Engineer: The target is an ImmA/IrrE family metallo-endopeptidase from Myxococcota, possibly just one domain of it.

Target sequence: MNAAAATTTAPPTAEAPSMTPSYLEQDCPLTLREGLEQFMASNAGLIASDESTEVGRLTKAHDCCHVLFGLTTEIGDEALADTWTLVGSDVTIRQYVAFLQHEEYKQLVADIATWSAFVEMIKATPRVLKAIVRGRRMSPKWPFFDYAAHLDTPLVELRRRYHIELVPRPN

The starting design is a 67-residue minibinder: MTPERRKRLLDALQGVIDAKNGSPEAKEKAFQDLMAALDEPTAHGDFDSIDNLLLLMYVIFLFKYFN

Predicted structure:
Amino acid sequence: MNAAAATTTAPPTAEAPSMTPSYLEQDCPLTLREGLEQFMASNAGLIASDESTEVGRLTKAHDCCHVLFGLTTEIGDEALADTWTLVGSDVTIRQYVAFLQHEEYKQLVADIATWSAFVEMIKATPRVLKAIVRGRRMSPKWPFFDYAAHLDTPLVELRRRYHIELVPRPN
Amino acid sequence: MTPERRKRLLDALQGVIDAKNGSPEAKEKAFQDLMAALDEPTAHGDFDSIDNLLLLMYVIFLFKYFN
Repeated sequence: MNAAAATTTAPPTAEAPSMTPSYLEQDCPLTLREGLEQFMASNAGLIASDESTEVGRLTKAHDCCHVLFGLTTEIGDEALADTWTLVGSDVTIRQYVAFLQHEEYKQLVADIATWSAFVEMIKATPRVLKAIVRGRRMSPKWPFFDYAAHLDTPLVELRRRYHIELVPRPN
Repeated sequence: MTPERRKRLLDALQGVIDAKNGSPEAKEKAFQDLMAALDEPTAHGDFDSIDNLLLLMYVIFLFKYFN
């Protein structure tokens, strides 16, 4: 009968759906908006940004870069996100450092042990170097402040259009 | 990047670290000194070298987590 299929030998687990968020994959068909939702759901402690405020818009612009470049919120990946954004987008150093100074953003990162973050960035240096190289290949530059115009474009298309090759993740 | 530019960047970063528990005025000065050191006209030389880009990223990262 149909109910007898509760086999006592575990069937080979069908290859589990990837537990890796799909925005981390080069050919992800999700839109930037959908990838951003997945990023927020997949990385603990994130709160949706309030776009009615300047800091909320800047935070969302930064988070869009995480999605576009296939990066999590691990400190090493933050190192890549900041590097790739500065090299591959139209944001200036002055603008980006001013964003990092915003009090609301500083509170978001305040619980991270400073020396631990530095150690993780040193460990990420080989990947940071790749992000520099790949960011320099980007053409045109990613419009950091105008992310909203691209929210409904598939990630695979944005990555093709802006010549974005994701950096391989460490195991 | 010239040794003089590198020294200004490192001095500015030290200023941010020193101001961490200081007054809002001291923190603002340290921030403005760092901005000036980062935003100096480089004639594009700093971004032409991977070494210089990496140094700039370390400075920005330390700023991010020390301030």

What does the site look like?

Analyst: It is almost entirely helical. Nonpolar target residues such as L86, I93, V97, M121 and L129 lie alongside acidic E78 and D82, polar Q101, and basic R94 and R136. All the structures are predictions, and every outcome is computed from them rather than measured.

Engineer: The starting design is our parent sequence. How does M35→V, in binder helix 2, fare?

Analyst: It underperforms in silico, so M35 stays. Methionine lies against target R94 and V97, which the shorter valine may struggle to reach. That is an inference, since the candidate has no reliable placement on the target.

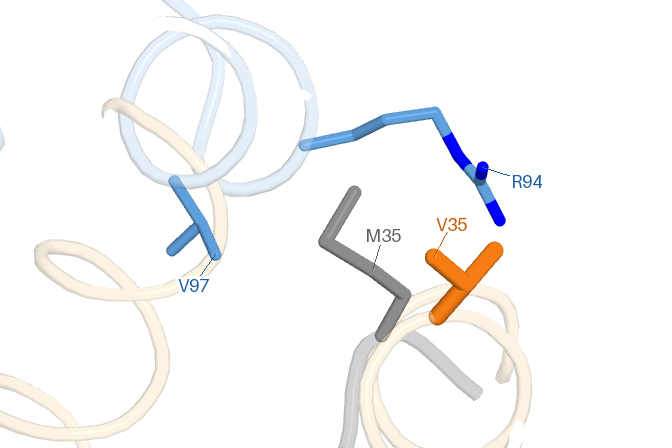
M35→V overlaid on the parent's pose, with the old side chain gray, the new one orange, and target R94 and V97 blue. Here and below, any dashes link polar atoms that lie close in one sampled model; the text counts only contacts that most of the models share.

Engineer: What about I60→E + F61→V + Y65→R, all in helix 3?

Analyst: That candidate comes out far behind in the prediction and is dropped. In the parent sequence, I60 touches target V97, F61 meets target A79 and M121, and Y65 rests on target I75, I112 and A117. Adding charges and removing rings probably suits this greasy surface poorly, but the new pose is uncertain and no single change can be blamed.

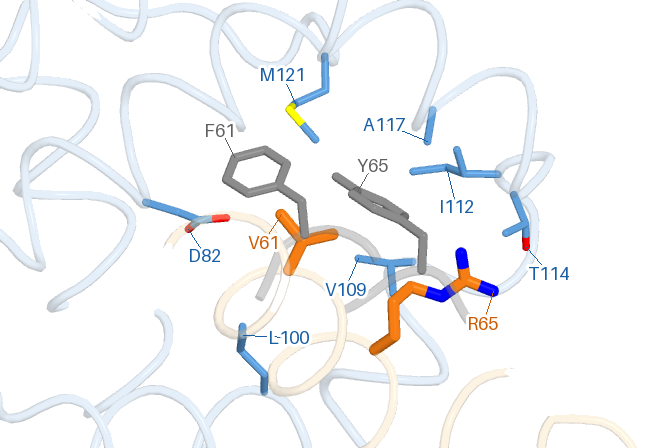
Y65→R and F61→V overlaid on the parent's pose, near target D82, I112, A117 and M121.

Engineer: And M57→I, in the same helix?

Analyst: The modelled interface improves. Isoleucine keeps methionine's contacts with target T83 and L86 and adds M121. Binder L53, I60 and N67 also pick up target V87, L86 and K106 respectively, while binder L54 loses target T125. A compact, branched side chain may seat the helix better. This becomes the parent sequence.

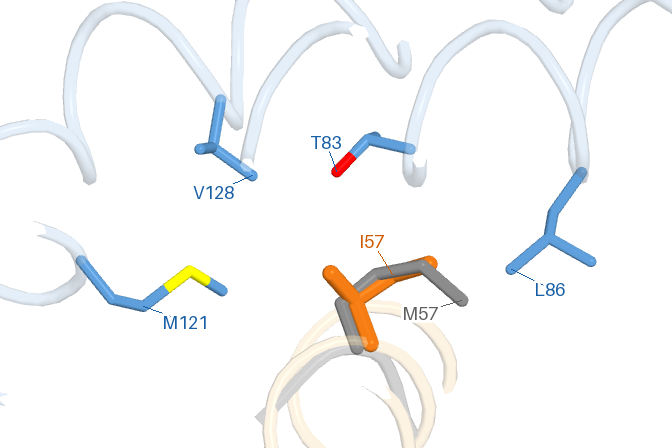
M57→I among target T83, L86, M121 and V128.

Engineer: What does Y65→F do, near the end of helix 3?

Analyst: It comes out behind in the prediction, and Y65 is retained. Tyrosine sits against target V109, I112 and A117 and has a backbone hydrogen bond with T114. Phenylalanine lacks only the hydroxyl, yet the candidate cannot be placed with confidence, suggesting that this group helps anchor the ring.

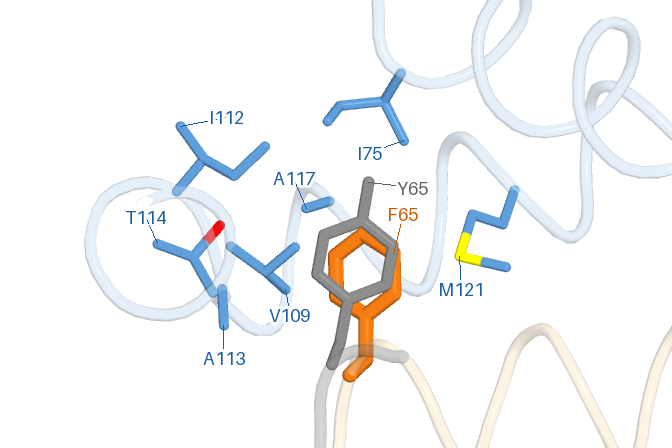
Y65→F beside target V109, I112, T114 and A117.

Engineer: How about R8→K, in helix 1?

Analyst: The prediction is about level. Neither residue makes a lasting contact with the target, and both are positively charged. The parent sequence keeps R8.

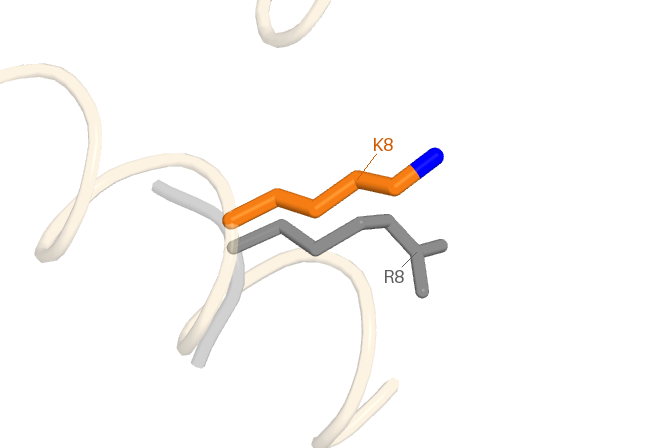
R8→K, with no target residue near enough to draw.

Engineer: And D48→N, in the loop before helix 3?

Analyst: The modelled interface is essentially unchanged, and D48 stays. Both residues form a backbone hydrogen bond with target R136, so the negative charge appears dispensable here.

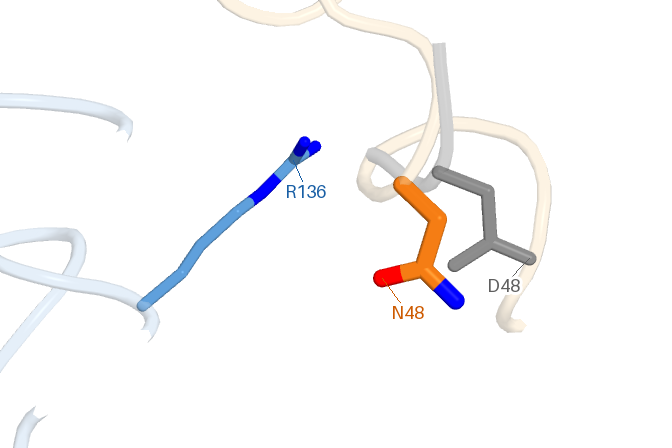
D48→N next to target R136.

Engineer: What happens with L54→F, in helix 3?

Analyst: This candidate underperforms in silico and is set aside. Leucine touches target L129, while phenylalanine also reaches T125, V128 and I132. Elsewhere, binder D39 gains packing against target R94, and binder F61 loses target E78. The larger ring may nudge the helix out of position, so touching more residues need not mean fitting better.

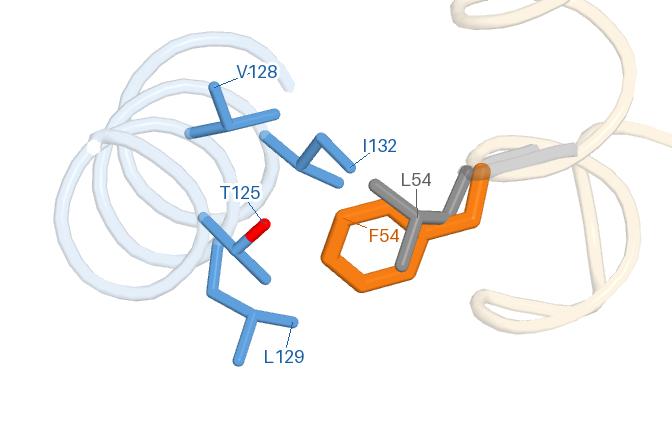
L54→F facing target T125, V128, L129 and I132.

Engineer: Further along that helix, how does K64→N compare?

Analyst: The modelled interface deteriorates sharply, so K64 remains. Lysine forms salt bridges with target E78 and D82, lies along L100 and Y105, and hydrogen-bonds to Y105. Asparagine has neither the charge nor the reach, which plausibly explains why no dependable pose emerges.

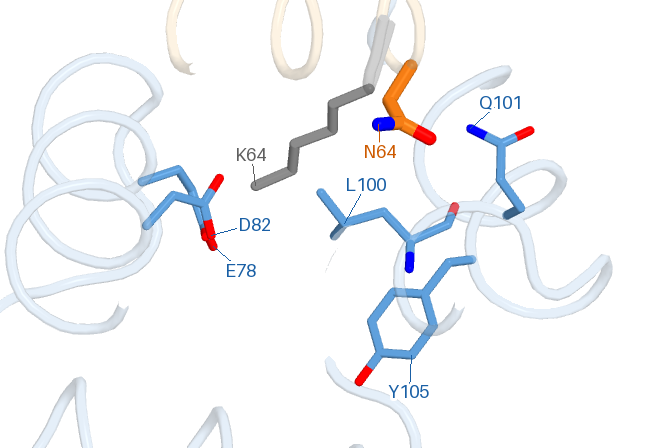
K64→N near target E78, D82, L100 and Y105.

Engineer: What about F61→Y, also in helix 3?

Analyst: It falls far behind in the prediction and is discarded. F61 occupies a pocket lined by target I75, E78, A79, A117 and M121. The tyrosine candidate's placement is uncertain, but burying a hydroxyl in a largely nonpolar space is probably costly.

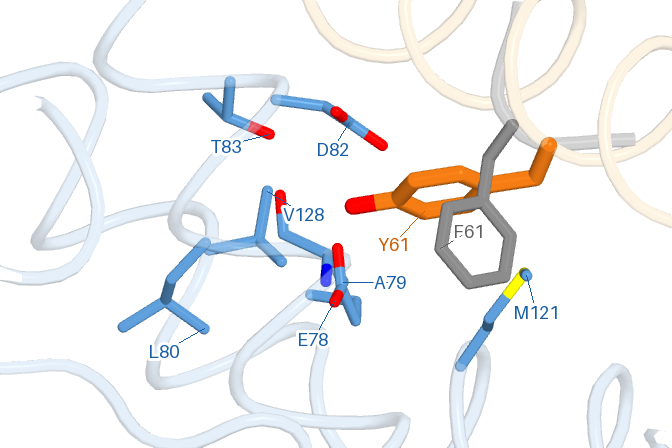
F61→Y with target E78, A79, D82, T83 and M121.

Engineer: And F61→K?

Analyst: It underperforms heavily in silico, again without a trustworthy pose, and is not kept. A flexible, charged chain replaces the ring in that pocket. Nearby target E78 apparently cannot compensate for the lost nonpolar packing.

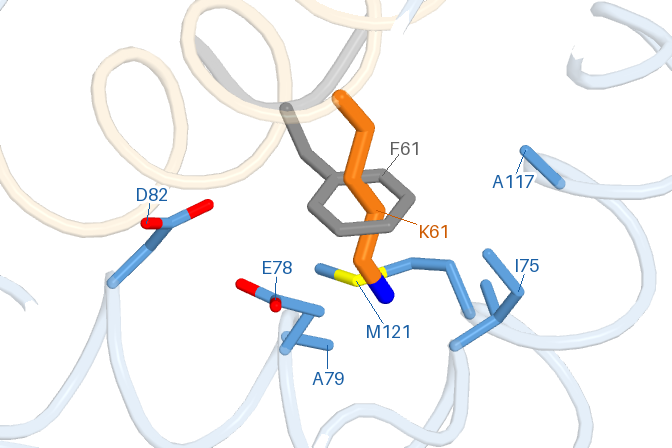
F61→K overlaid on the parent's pose, among target I75, E78, A79, A117 and M121.

Engineer: How does F61→W do?

Analyst: It comes out behind in the prediction, though less severely. Tryptophan keeps target A79 and M121 and reaches V128, but gives up I75, E78 and A117. Its neighbours shift too: binder Y65 gains target M121 as binder Y58 loses it, and binder I60 leaves target L86. The pocket seems to prefer a nonpolar ring of phenylalanine's size, and F61 stays.

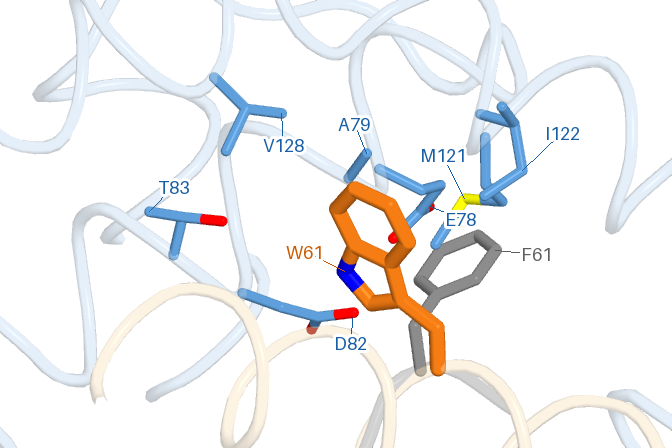
F61→W near target A79, M121 and V128.

Engineer: What comes of F47→W + L56→F + F66→E, spanning the loop and helix 3?

Analyst: The modelled interface deteriorates greatly, and none of these changes is kept. Binder F47 and L56 originally meet target I93, with F47 also making a backbone hydrogen bond to target R136. Binder F66 covers target T114 and W115. Crowding near I93 or replacing a ring with a charge could be responsible, but the pose is unresolved and the effects cannot be separated.

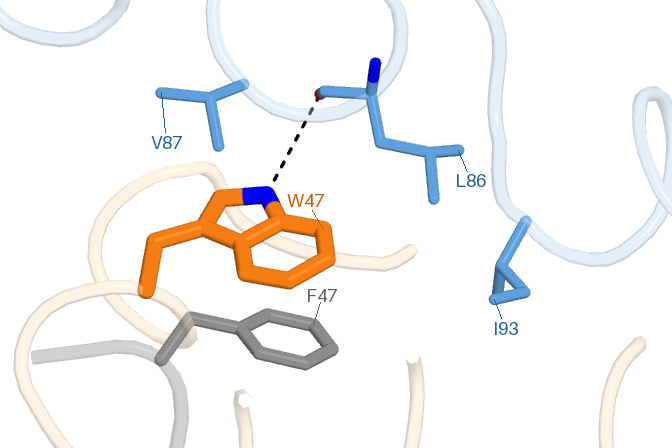
F47→W beside target L86, V87 and I93.

Engineer: And L62→F, in helix 3?

Analyst: It underperforms in silico, leaving L62 in place. Either side chain rests on target F118, and binder D39 gains packing against target R94. The contacts do not explain the decline.

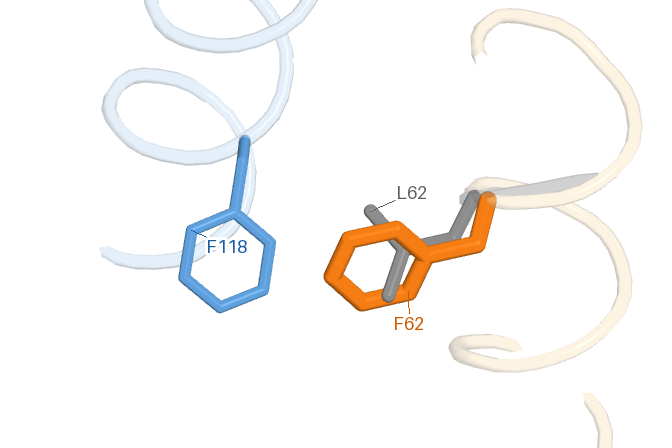
L62→F next to target F118.

Engineer: Over in helix 2, what does F31→V do?

Analyst: It roughly ties in the prediction, so the parent sequence stands. Valine keeps target Q101 but loses V97, and binder L53 slips off target V87. A large ring does not appear essential at this position.

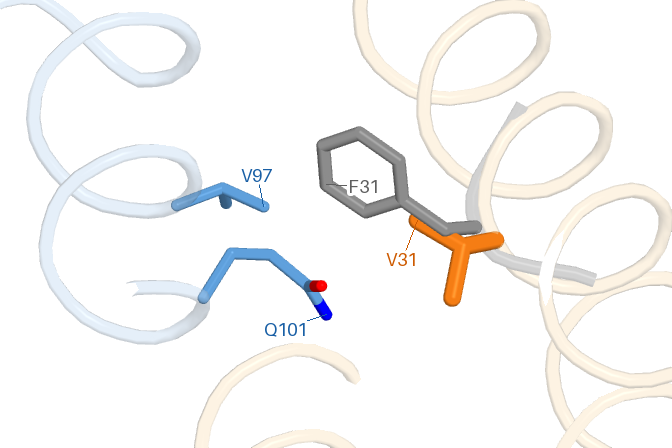
F31→V facing target V97 and Q101.

Engineer: How about F31→Y + L34→F + I50→P, in helix 2 and at the start of helix 3?

Analyst: This candidate outperforms the parent sequence in silico by a wide margin and replaces it. Binder F34 settles against target V97, which leucine only grazes, while binder Y31 keeps target Q101 and releases V97. Binder P50, like the isoleucine before it, only brushes the target. Binder D39 and L54 gain packing on target R94 and T125 respectively, though some contacts go, including binder F47's backbone hydrogen bond to target R136. F34 may fill a gap, and proline often suits a helix's first turn, but no change is isolated here.

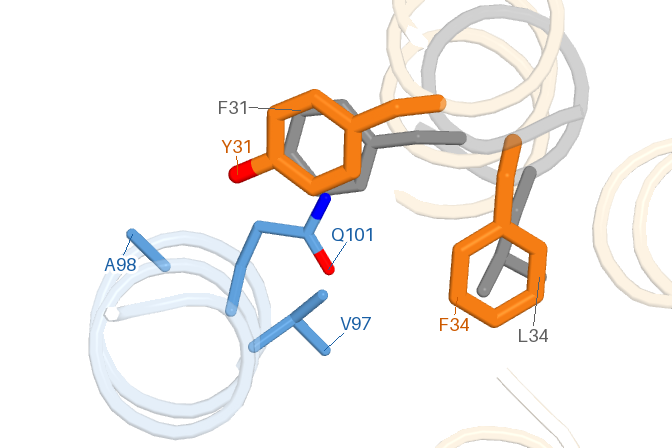
F31→Y and L34→F near target V97, A98 and Q101.

Engineer: From that parent sequence, what does K64→F do in helix 3?

Analyst: It lands far behind in the prediction, and lysine is kept. K64 pairs with target D82 while lying against L100 and Y105. Phenylalanine offers bulk without charge and yields no convincing pose. Together with the asparagine result, this suggests that the position needs a positive charge on a long side chain.

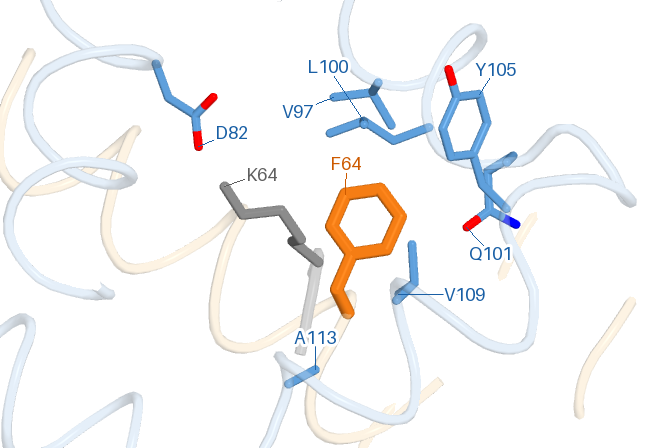
K64→F among target D82, L100, Q101 and Y105.

Engineer: And N67→I, at the binder's C-terminus?

Analyst: The modelled interface deteriorates markedly, so N67 stays. Asparagine hydrogen-bonds to target Q101, whereas isoleucine merely skims K106. Binder I60 regains target V97, but binder L53 and Y65 lose target V87 and V109 respectively. The amide probably helps pin down this end of the binder.

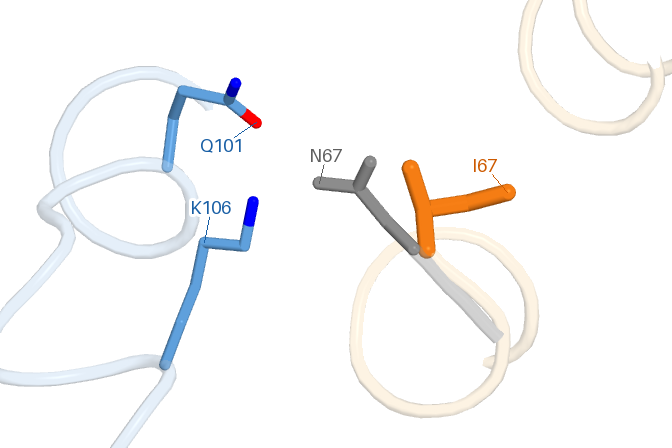
N67→I with target Q101 and K106.

Engineer: What about L56→Q, in helix 3?

Analyst: That change underperforms in silico and is dropped. Leucine presses against target I93, which glutamine hardly reaches. Other contacts rearrange, with packing on target T125 passing from binder L54 to Y58. A polar amide is likely a poorer partner for the target's isoleucine.

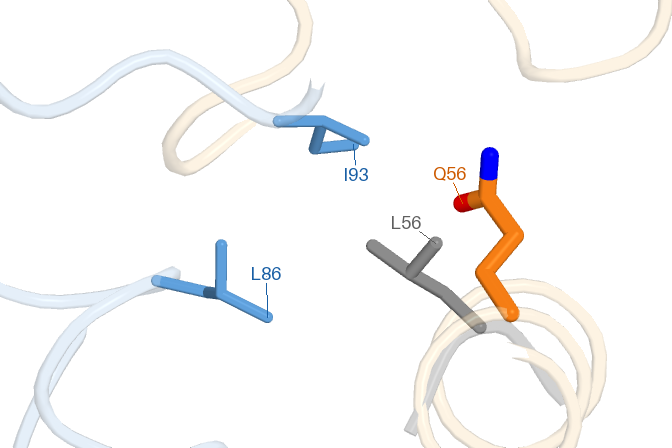
L56→Q beside target L86 and I93.

Engineer: How does P41→A, in helix 2, fare?

Analyst: It comes out far ahead in the prediction and becomes the parent sequence. Neither residue consistently touches the target. Binder P50 now rests on target R136, while binder L38 and D39 lose packing on target V97 and R94 respectively. Those shifts hardly explain so large a gain. Alanine may let helix 2 form more regularly, since proline lacks the backbone NH used in helical hydrogen bonds.

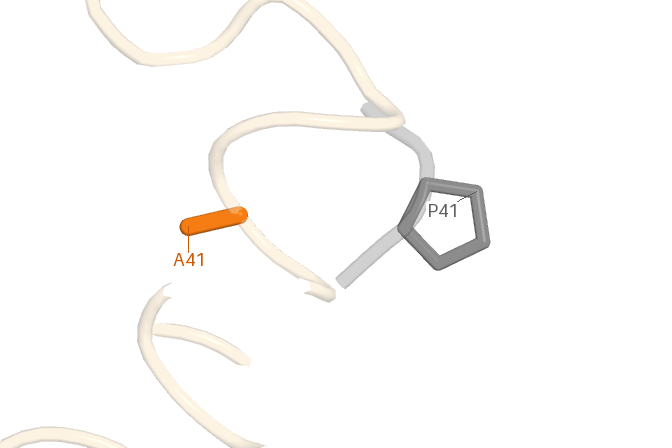
P41→A with the old binder overlaid on the new pose and no target residue near enough to draw.

Engineer: Which design is best overall?

Analyst: The one carrying F31→Y + L34→F + P41→A + I50→P + M57→I. It far outperforms the starting design in silico, and its interface is predicted with confidence.

Final sequence: MTPERRKRLLDALQGVIDAKNGSPEAKEKAYQDFMAALDEATAHGDFDSPDNLLLLIYVIFLFKYFN

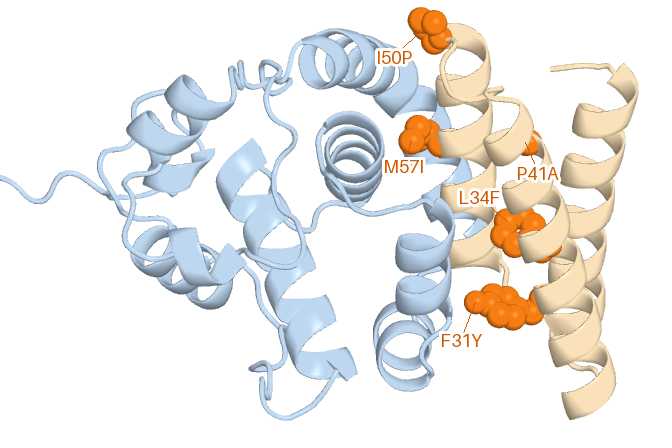
The whole final complex, with the target pale blue, the binder pale orange, and side chains that differ from the start as orange spheres.

Engineer: What does this target want from a binder?

Analyst: The predictions favor a largely nonpolar face on helix 3, with closely fitted side chains. That means branched I57 against target T83 and V128, F61 in the pocket around target A79 and M121, and leucines at binder positions 54, 56 and 62 against target L129, I93 and F118 respectively. They also favor particular polar groups: K64's charge at target D82, N67's amide at target Q101, and the hydroxyl on Y65, whose ring lies by target I112.

In helix 2, they favor M35 reaching target R94 and V97, and alanine over proline at position 41. Binder Y31, F34 and P50 are supported only as a set, while binder positions 8 and 48 tolerate the conservative changes tried. For predicted binding, avoid bulkier rings at binder positions 54, 61 and 62, polarity at 56 or 61, and removing the polar groups at 64, 65 and 67.